The target is a CARD domain-containing protein from Ignisphaera aggregans: MVKRKRDRLSILFDILKALSEEPQNPTKLAVLVNMPYDRLKKILDELVEKGLLQYEEQGRVRIYSLSKDGCKVYEELRRVRKVLQDYGLLD

The starting antibody Fv, with its heavy chain (HC) and light chain (LC) each numbered sequentially: VH: EVQLVESGGGLVQPGGSLRLSCAASGFTFDDYFMVWVRQAPGKGLEWVAFISRFADTTYYADTMKGRFTISRDNSKNTLYLQMNSLRAEDTAVYYCTRDSYYEYYLDVWGQGTLVTVSS VL: DIQMTQSPSSLSASVGDRVTITCSASSSVEDIYWYQQKPGKSPKPWIYRTSNLESGVPSRFSGSGSGTDFTLTISSLQPEDFATYYCQHDFNMKYTFGQGTKVEIK

Folding the sequences together gives this model.
């Protein structure tokens, strides 16, 4: 059996979910979402550019969090997942 | 038209509990993030708690963590604040506020409800 | 978390004076918000996203700034401008208010 990699939507959901619980530095976030740091950094840069994430500098470390738009996207993804779960199409 | 009306304030002893309610009208309640803000007599504004549109995300000021619980019932257009283990420093007017849909500022405020924590 | 410090804490000025209130953030922020509160009343939104006046706010008010330093200016103070003004920033759905600036009319 060949294991499948996460698709882009699942990766987005995992990142948004982790940040919905608390702000994170990218090293800890990489562990939380089970992703290599270099790949995560590229995705974080894209999500900041698109306005779904924001960050503040604390010394030499960036602390990432959801923007208000990111929170809305996360809530929409949660609701869609819940609907699919109610129909038995997701776990 | 657009209104927020808080209720449930009153006098309570230290260590007691109180539940605040905020009735929303004139807008689609479940489109908006909601926030509690308080103001001690003669003092400034202090954020208390945040809740997302469907309660998937809640945040609290550090001094309220573990003691206060924000919740909402979208079917009743009502925001709640459950306050436990109350202390004298929790004495304040508590405001229900709405975070605006696009610009993300506190654009609607209720009149406030007074909570007094005193022996 | 980010602290917001307002200066001055209070001021007294004459009708017609130019008044400037400052708000300093402990680290760089994208935008701040201003609220006006009169005694015995709830706060009113006043300026959003640093420089945009809320509907009904007189044009004598303006907001500016970037980075860590922001201002609210009243170009010609009027008696109805007696109030306390609060700046505010939010990050990750956590809200921080300045301590307020009380404006009194001589």
């Amino acid at each position: 059996m060949v294991k499948r990699k996460r698709d882009r939507l699942s990766i987005l959901f995992d990142i948004l979910k982790a940040l919905s619980e608390e702000p994170q530095n990218p090293t800890k976030l990489a562990v939380l979402v089970n992703m290599p740091y270099d790949r995560l950094k590229k995705i974080l840069d894209e999500l900041v550019e698109k306005g779904l994430l924001q960050y503040e500098e604390q010394g030499r470390v960036r602390i990432y969090s959801l923007s208000k738009d990111g929170c809305k996207v996360y809530e929409e993804l949660r609701r869609v997942r819940k609907v699919l779960q109610d129909y038995g199409l997701l776990d | 038209e657009v209104q927020l009306v808080e209720s449930g304030g009153g006098l309570v002893q230290p260590g007691g509990s109180l539940r605040l309610s905020c009735a929303a009208s004139g807008f689609t309640f479940d489109d908006y993030f909601m926030v509690w803000v308080r103001q001690a007599p003669g003092k400034g504004l202090e954020w208390v708690a945040f809740i997302s549109r469907f309660a998937d995300t809640t945040y609290y000021a550090d001094t309220m963590k573990g003691r206060f619980t924000i919740s909402r019932d979208n079917s009743k257009n009502t925001l709640y604040l459950q306050m436990n283990s109350l202390r004298a420093e929790d004495t304040a007017v508590y405001y229900c506020t709405r975070d605006s849909y696009y610009e993300y500022y506190l654009d609607v405020w209720g009149q406030g409800t007074l909570v007094t924590v005193s022996s | 978390d980010i602290q917001m410090t307002q200066s001055p804490s209070s001021l007294s000025a004459s009708v017609g004076d130019r008044v400037t209130i400052t708000c300093s953030a402990s680290s760089s922020v994208e935008d701040i918000y201003w609220y006006q509160q009169k005694p015995g009343k709830s706060p009113k939104p006043w300026i959003y996203r640093t420089s945009n006046l809320e509907s009904g706010v007189p044009s004598r008010f303006s907001g500016s700034g970037s980075g860590t330093d922001f201002t609210l200016t009243i170009s010609s103070l009027q008696p109805e401008d007696f109030a306390t003004y609060y700046c505010q920033h939010d990050f990750n759905m956590k809200y921080t208010f300045g301590q307020g600036t009380k404006v009194e009319i001589k």

All structures and binding outcomes described here are computed predictions, not measurements.

## Trial 1: HC position 104

The replacement Y to D at position 104, in HC CDR3, is expected to reduce affinity. The tyrosine lies against target K68, D69 and K72 and hydrogen-bonds to the last two, while aspartate only grazes K68. An acid might seem a natural partner for two lysines, but this one probably lacks the ring's reach and surface. The starting design remains the incumbent, the best so far.

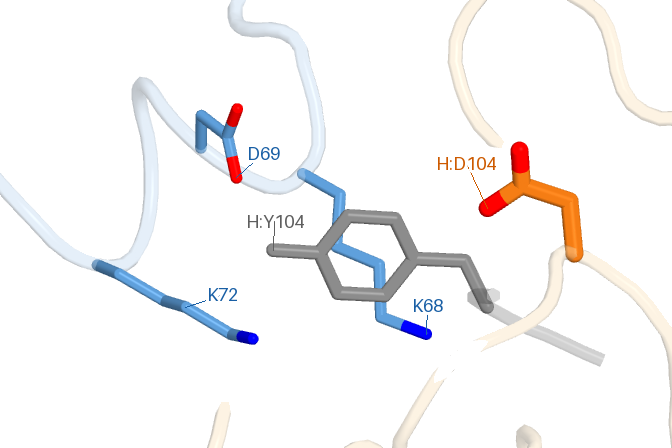
Y to D at HC position 104, with the old side chain gray, the new one orange, and target K68, D69 and K72 blue. Here and below, any dashes link polar atoms that lie close in one sampled model; the text counts only contacts that most of the models share.

## Trial 2: HC positions 53 and 54, LC position 91

This trial combines R to A at position 53 and F to Y at position 54 in HC CDR2 with F to Y at position 91 in LC CDR3. The result is a predicted gain.

HC A53 gives up arginine's salt bridges to target E75 and E76 but keeps its backbone hydrogen bond to E75, and HC A55 adds another. HC Y54 makes the same contacts as phenylalanine. LC Y91 packs less widely than before but hydrogen-bonds to the backbone of target Y55. The new bonds may offset the lost bridges, though no single replacement can take the credit. All three carry forward.

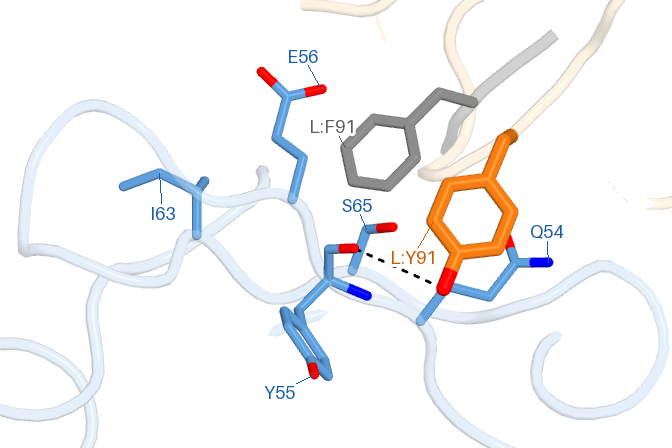
F to Y at LC position 91, beside target Q54, Y55, E56 and S65.

## Trial 3: HC position 52

A large predicted loss follows S to Y at position 52 in HC CDR2. Serine's small hydroxyl hydrogen-bonds to target E75. Tyrosine rests against target C71 and E75 without that bond, the pose shifts, and HC A55 loses its backbone bond to E75. The ring is probably too bulky to let the loop close around this glutamate.

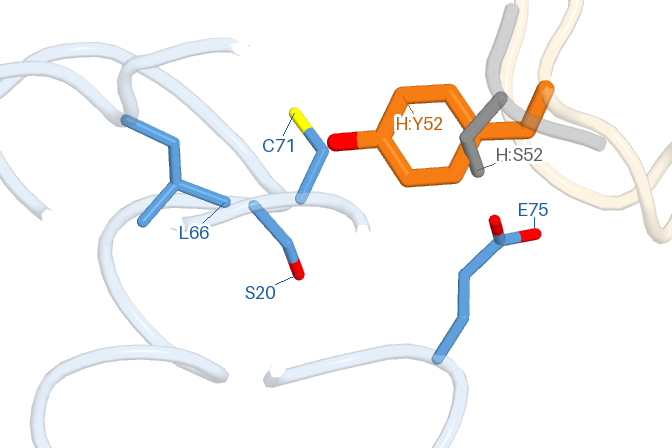
S to Y at HC position 52, with target S20, L66, C71 and E75.

## Trial 4: HC positions 56 and 59, LC position 95

HC CDR2 takes D to S at position 56 and Y to L at position 59, and LC CDR3 takes Y to R at position 95. Together they are expected to reduce affinity sharply.

HC S56 gains a hydrogen bond to target E75 but gives up the salt bridge to R78. HC L59 loses tyrosine's hydrogen bonds to the target backbone at L19 and L66, along with its packing. LC R95 puts a positive charge beside target K68, where tyrosine offered a hydrogen bond. Any of these could contribute to the loss.

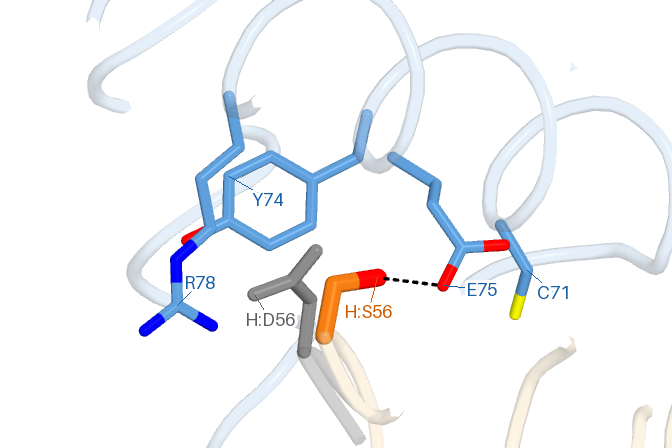
D to S at HC position 56, near target C71, Y74, E75 and R78.

## Trial 5: HC position 57

With T to N at position 57 in HC CDR2, predicted affinity is about unchanged. Threonine touches target S20, L66 and C71, whereas asparagine keeps only C71. New contacts elsewhere, including a hydrogen bond from LC N92 to target Q54, may compensate. The incumbent keeps its threonine.

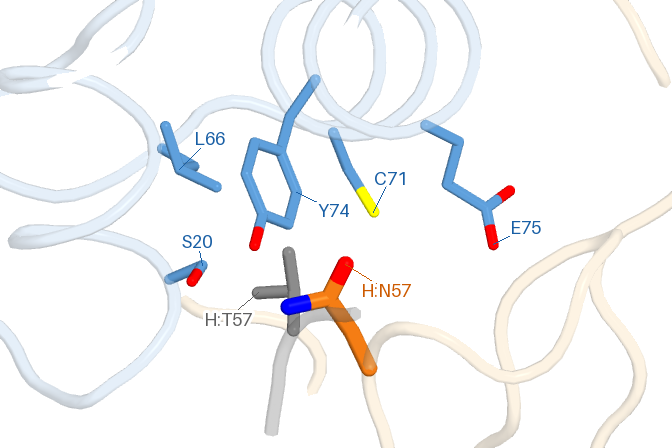
T to N at HC position 57, with target S20, L66, C71 and Y74.

## Trial 6: LC position 93

The replacement M to T at position 93, in LC CDR3, is predicted to be roughly neutral. Methionine sits against target L66 and K68. Threonine touches S67 and K68 and hydrogen-bonds to Q54 and the L66 backbone, but LC Y91 loses its packing against target Q54. The exchange looks about even, and methionine stays.

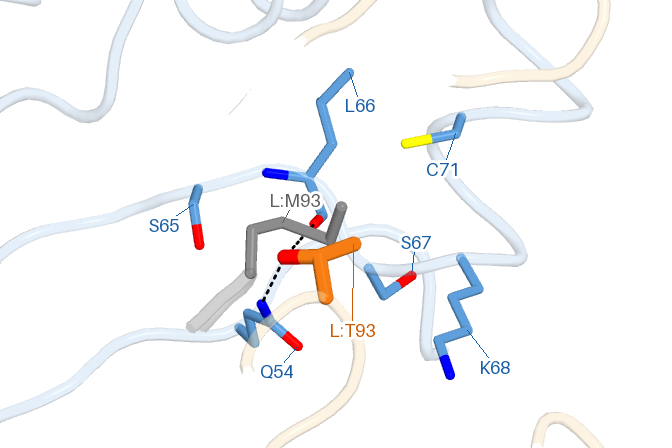
M to T at LC position 93, among target Q54, L66, S67 and K68.

## Trial 7: HC positions 53 and 104, LC position 92

Here A to R at position 53 and Y to D at position 104 in the HC join N to F at position 92 in LC CDR3. The predicted loss is large.

Both HC replacements form salt bridges, R53 with target E75 and D104 with target K68, but the tyrosine's hydrogen bonds to target D69 and K72 disappear. LC F92 loses asparagine's bonds to target I63 and S65 and lies against S67, K68 and C71. The new charge pairs apparently cannot repay what is lost, although the individual effects are not separable here.

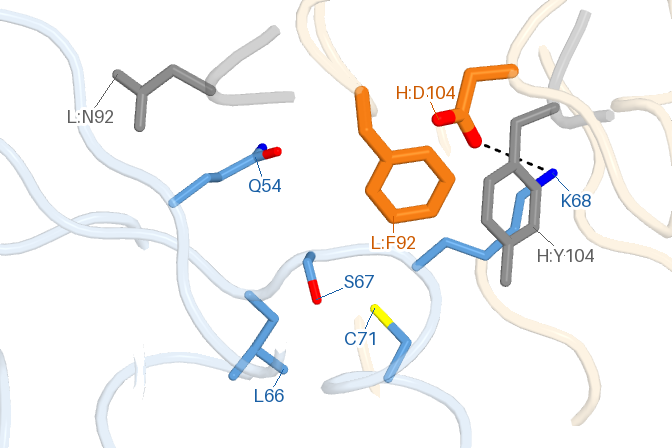
N to F at LC position 92 and Y to D at HC position 104, with the old binder laid onto the new pose near target Q54, S67, K68 and C71.

## Trial 8: LC position 93

Changing M to Q at position 93 in LC CDR3 is expected to reduce affinity. Glutamine still touches target K68, adds S67, and trades methionine's packing against L66 for a hydrogen bond to its backbone. Threonine makes similar contacts with no predicted penalty, so polarity alone is not the answer. Glutamine lacks threonine's bond to target Q54, which may matter, but the contacts do not settle it.

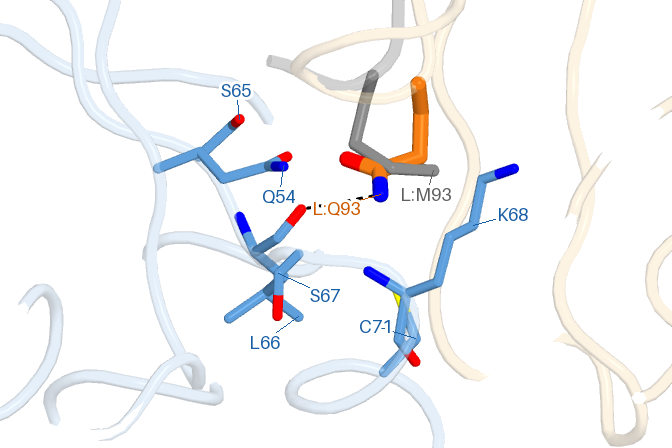
M to Q at LC position 93, alongside target Q54, L66, S67 and K68.

## Trial 9: HC position 33

In HC CDR1, F to L at position 33 gives a large predicted loss. Phenylalanine spans K68, C71 and K72 on one face of a target helix. The leucine variant cannot be placed reliably on the target, so its contacts are unknown. A broad, flat ring may cover this surface in a way that a smaller, branched side chain cannot.

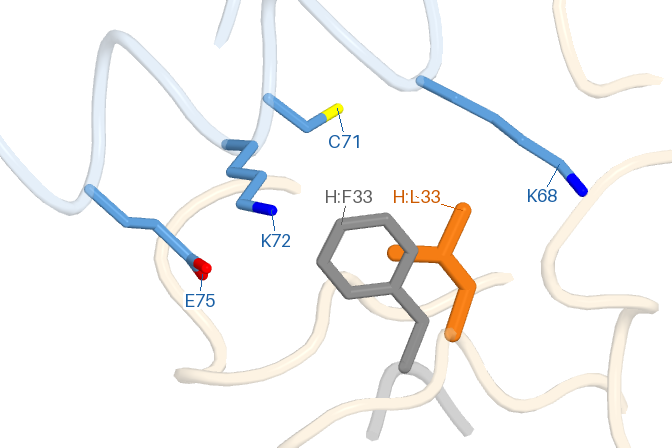
F to L at HC position 33, with target K68, C71, K72 and E75.

## Trial 10: HC position 57

The replacement T to V at position 57, in HC CDR2, is expected to enhance affinity. Valine has threonine's branched shape, with a methyl in place of the hydroxyl. It keeps target C71 and exchanges S20 and L66 for Y74, while LC M93 also reaches C71. Since polar asparagine brings no benefit, a compact nonpolar group may better suit the cysteine's surroundings. Valine joins the incumbent.

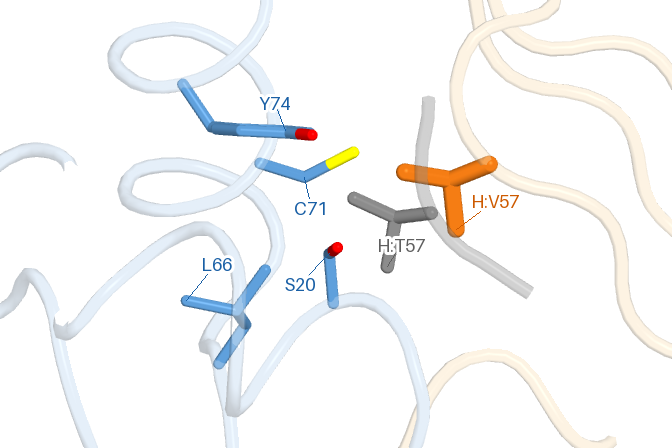
T to V at HC position 57, beside target S20, L66, C71 and Y74.

## Trial 11: HC positions 54 and 56, LC position 91

Three replacements come together: Y to S at position 54 and D to E at position 56 in the HC, and Y to G at position 91 in the LC. They are expected to reduce affinity greatly.

HC S54 hydrogen-bonds to target E75 but loses the ring's packing against E75 and R79. HC E56 keeps the salt bridge to target R78, yet the backbone bonds to E75 from HC positions 53, 55 and 56 vanish. LC G91 scarcely reaches target Q54, where tyrosine covered Q54 and E56. Lost aromatic surface and a disturbed loop are both plausible causes.

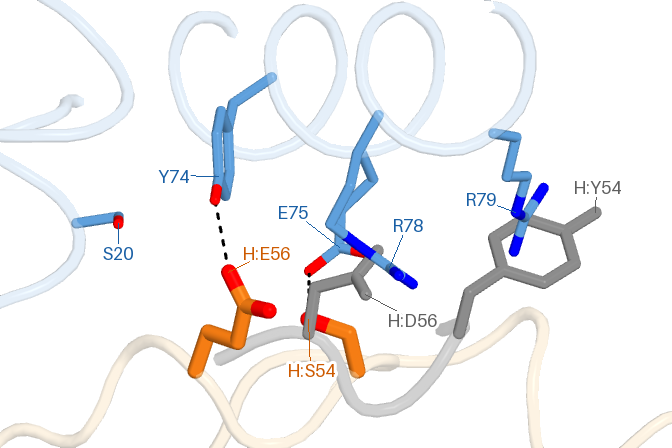
D to E at HC position 56 and Y to S at HC position 54, near target Y74, E75, R78 and R79.

## Trial 12: LC position 90

For D to S at position 90 in LC CDR3, the outcome is a predicted loss. Aspartate forms a salt bridge with target K68, while short, neutral serine makes no lasting contact. HC Y104 also loses its hydrogen bonds to target D69 and K72. This suggests that an acid here helps organize the contacts around the lysine.

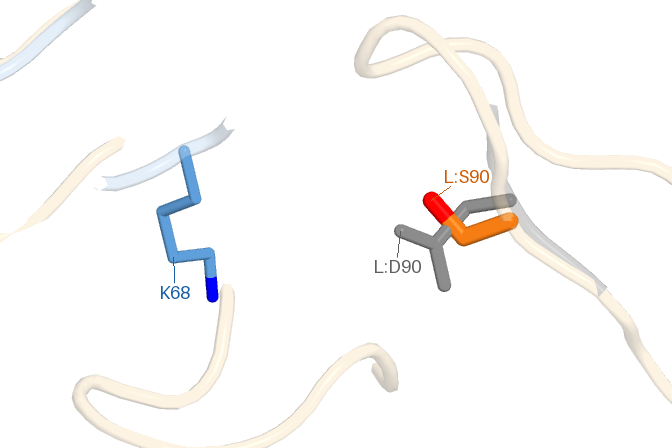
D to S at LC position 90, with target K68.

## Trial 13: LC position 90

At the same LC site, D to E at position 90 brings a predicted gain. Glutamate preserves the salt bridge to target K68 and, being one methylene longer, also packs against it. Read alongside serine, this suggests that the charge matters and that extra reach improves the fit. Glutamate is carried forward.

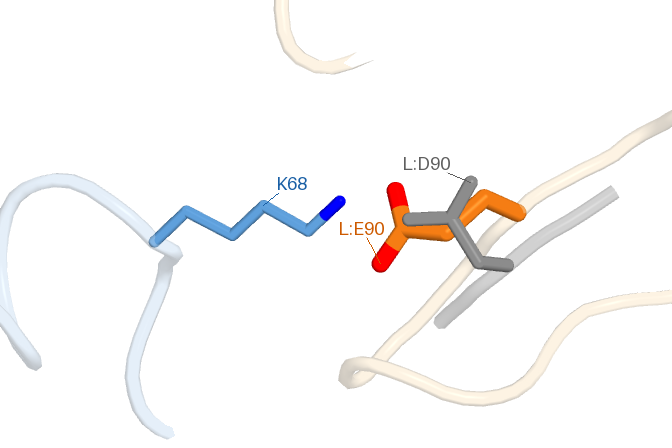
D to E at LC position 90, with target K68.

## Trial 14: HC position 55

Predicted affinity holds about steady with A to G at position 55 in HC CDR2. Both residues hydrogen-bond to target E75 through the backbone, so alanine's methyl group seems to add little. The incumbent retains alanine.

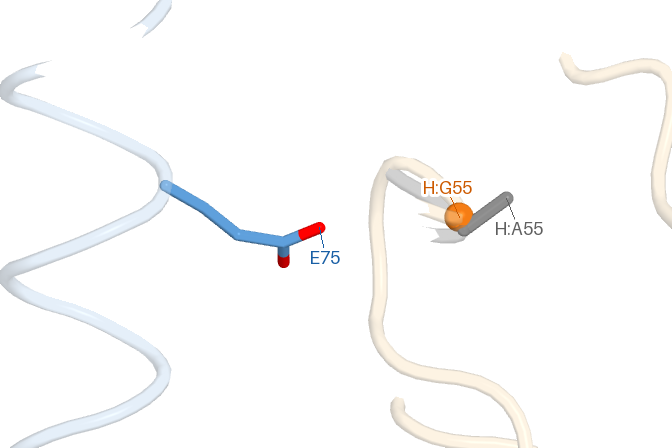
A to G at HC position 55, next to target E75.

## Trial 15: HC position 101

In HC CDR3, Y to S at position 101 is expected to reduce affinity substantially. Serine keeps the backbone hydrogen bond to target K72 but loses the packing against it, and HC Y104 loses its bonds to target D69 and K72. The ring probably both covers the lysine's hydrocarbon stem and supports the rest of the loop.

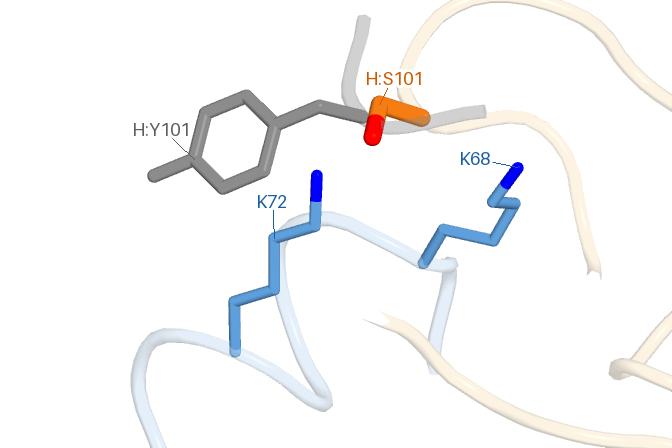
Y to S at HC position 101, beside target K68 and K72.

## Trial 16: HC position 103

The charge reversal E to K at position 103, in HC CDR3, yields a predicted loss. Neither residue touches the target consistently, so direct contacts do not explain the result. One possibility is longer-range repulsion, since this loop faces target K68 and K72. Glutamate stays.

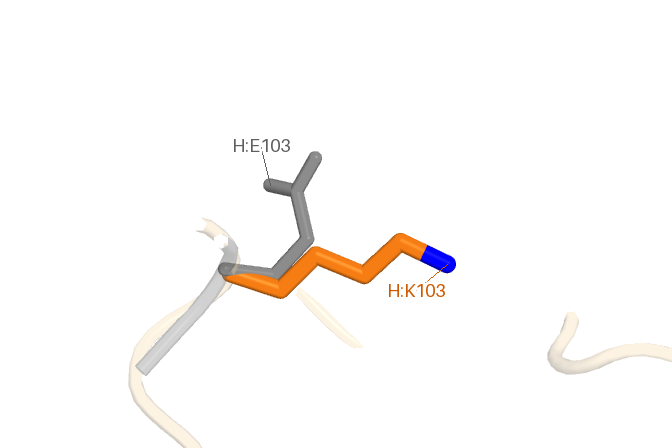
E to K at HC position 103, with no target residue close enough to draw.

## What the predictions favor

The best design overall is the incumbent from trial 13: VH: EVQLVESGGGLVQPGGSLRLSCAASGFTFDDYFMVWVRQAPGKGLEWVAFISAYADVTYYADTMKGRFTISRDNSKNTLYLQMNSLRAEDTAVYYCTRDSYYEYYLDVWGQGTLVTVSS VL: DIQMTQSPSSLSASVGDRVTITCSASSSVEDIYWYQQKPGKSPKPWIYRTSNLESGVPSRFSGSGSGTDFTLTISSLQPEDFATYYCQHEYNMKYTFGQGTKVEIK

Its HC carries R to A at position 53, F to Y at position 54 and T to V at position 57. Its LC carries D to E at position 90 and F to Y at position 91. Together they give a large predicted gain over the start, with a confidently modelled interface.

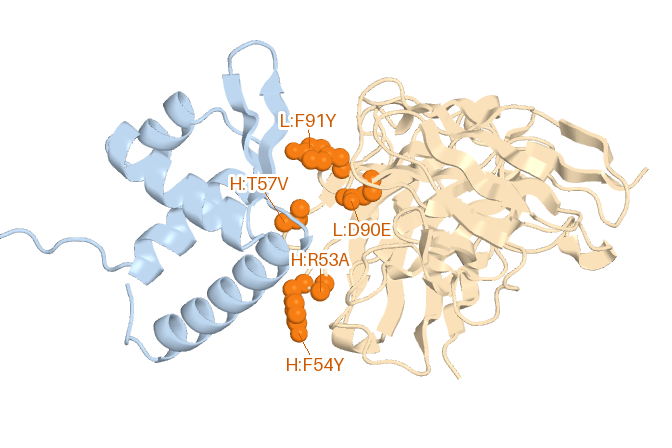
The final complex, with the target pale blue, the binder pale orange and side chains that differ from the start as orange spheres.

The predictions favor a binder that covers the target's helical face from K68 to R79. Aromatic rings at HC positions 33, 101 and 104 lie over the patch around target K68 and K72. Target K68 also pairs with HC D99 and an acid at LC position 90, preferably glutamate. Around target E75, the preferred arrangement is a small hydrogen-bonding residue at HC position 52 and backbone bonds from HC positions 53 to 56. Compact, nonpolar valine suits HC position 57, beside target C71.

The favored design also has tyrosines at HC positions 54 and 59 and LC positions 91 and 95, plus HC D56 facing target R78, though these positions are tested only in combination. The predictions argue against shrinking the central aromatics, crowding HC position 52, removing the acid at LC position 90, placing glutamine at LC position 93, or adding positive charge to the CDR3 loops that face the target's lysines.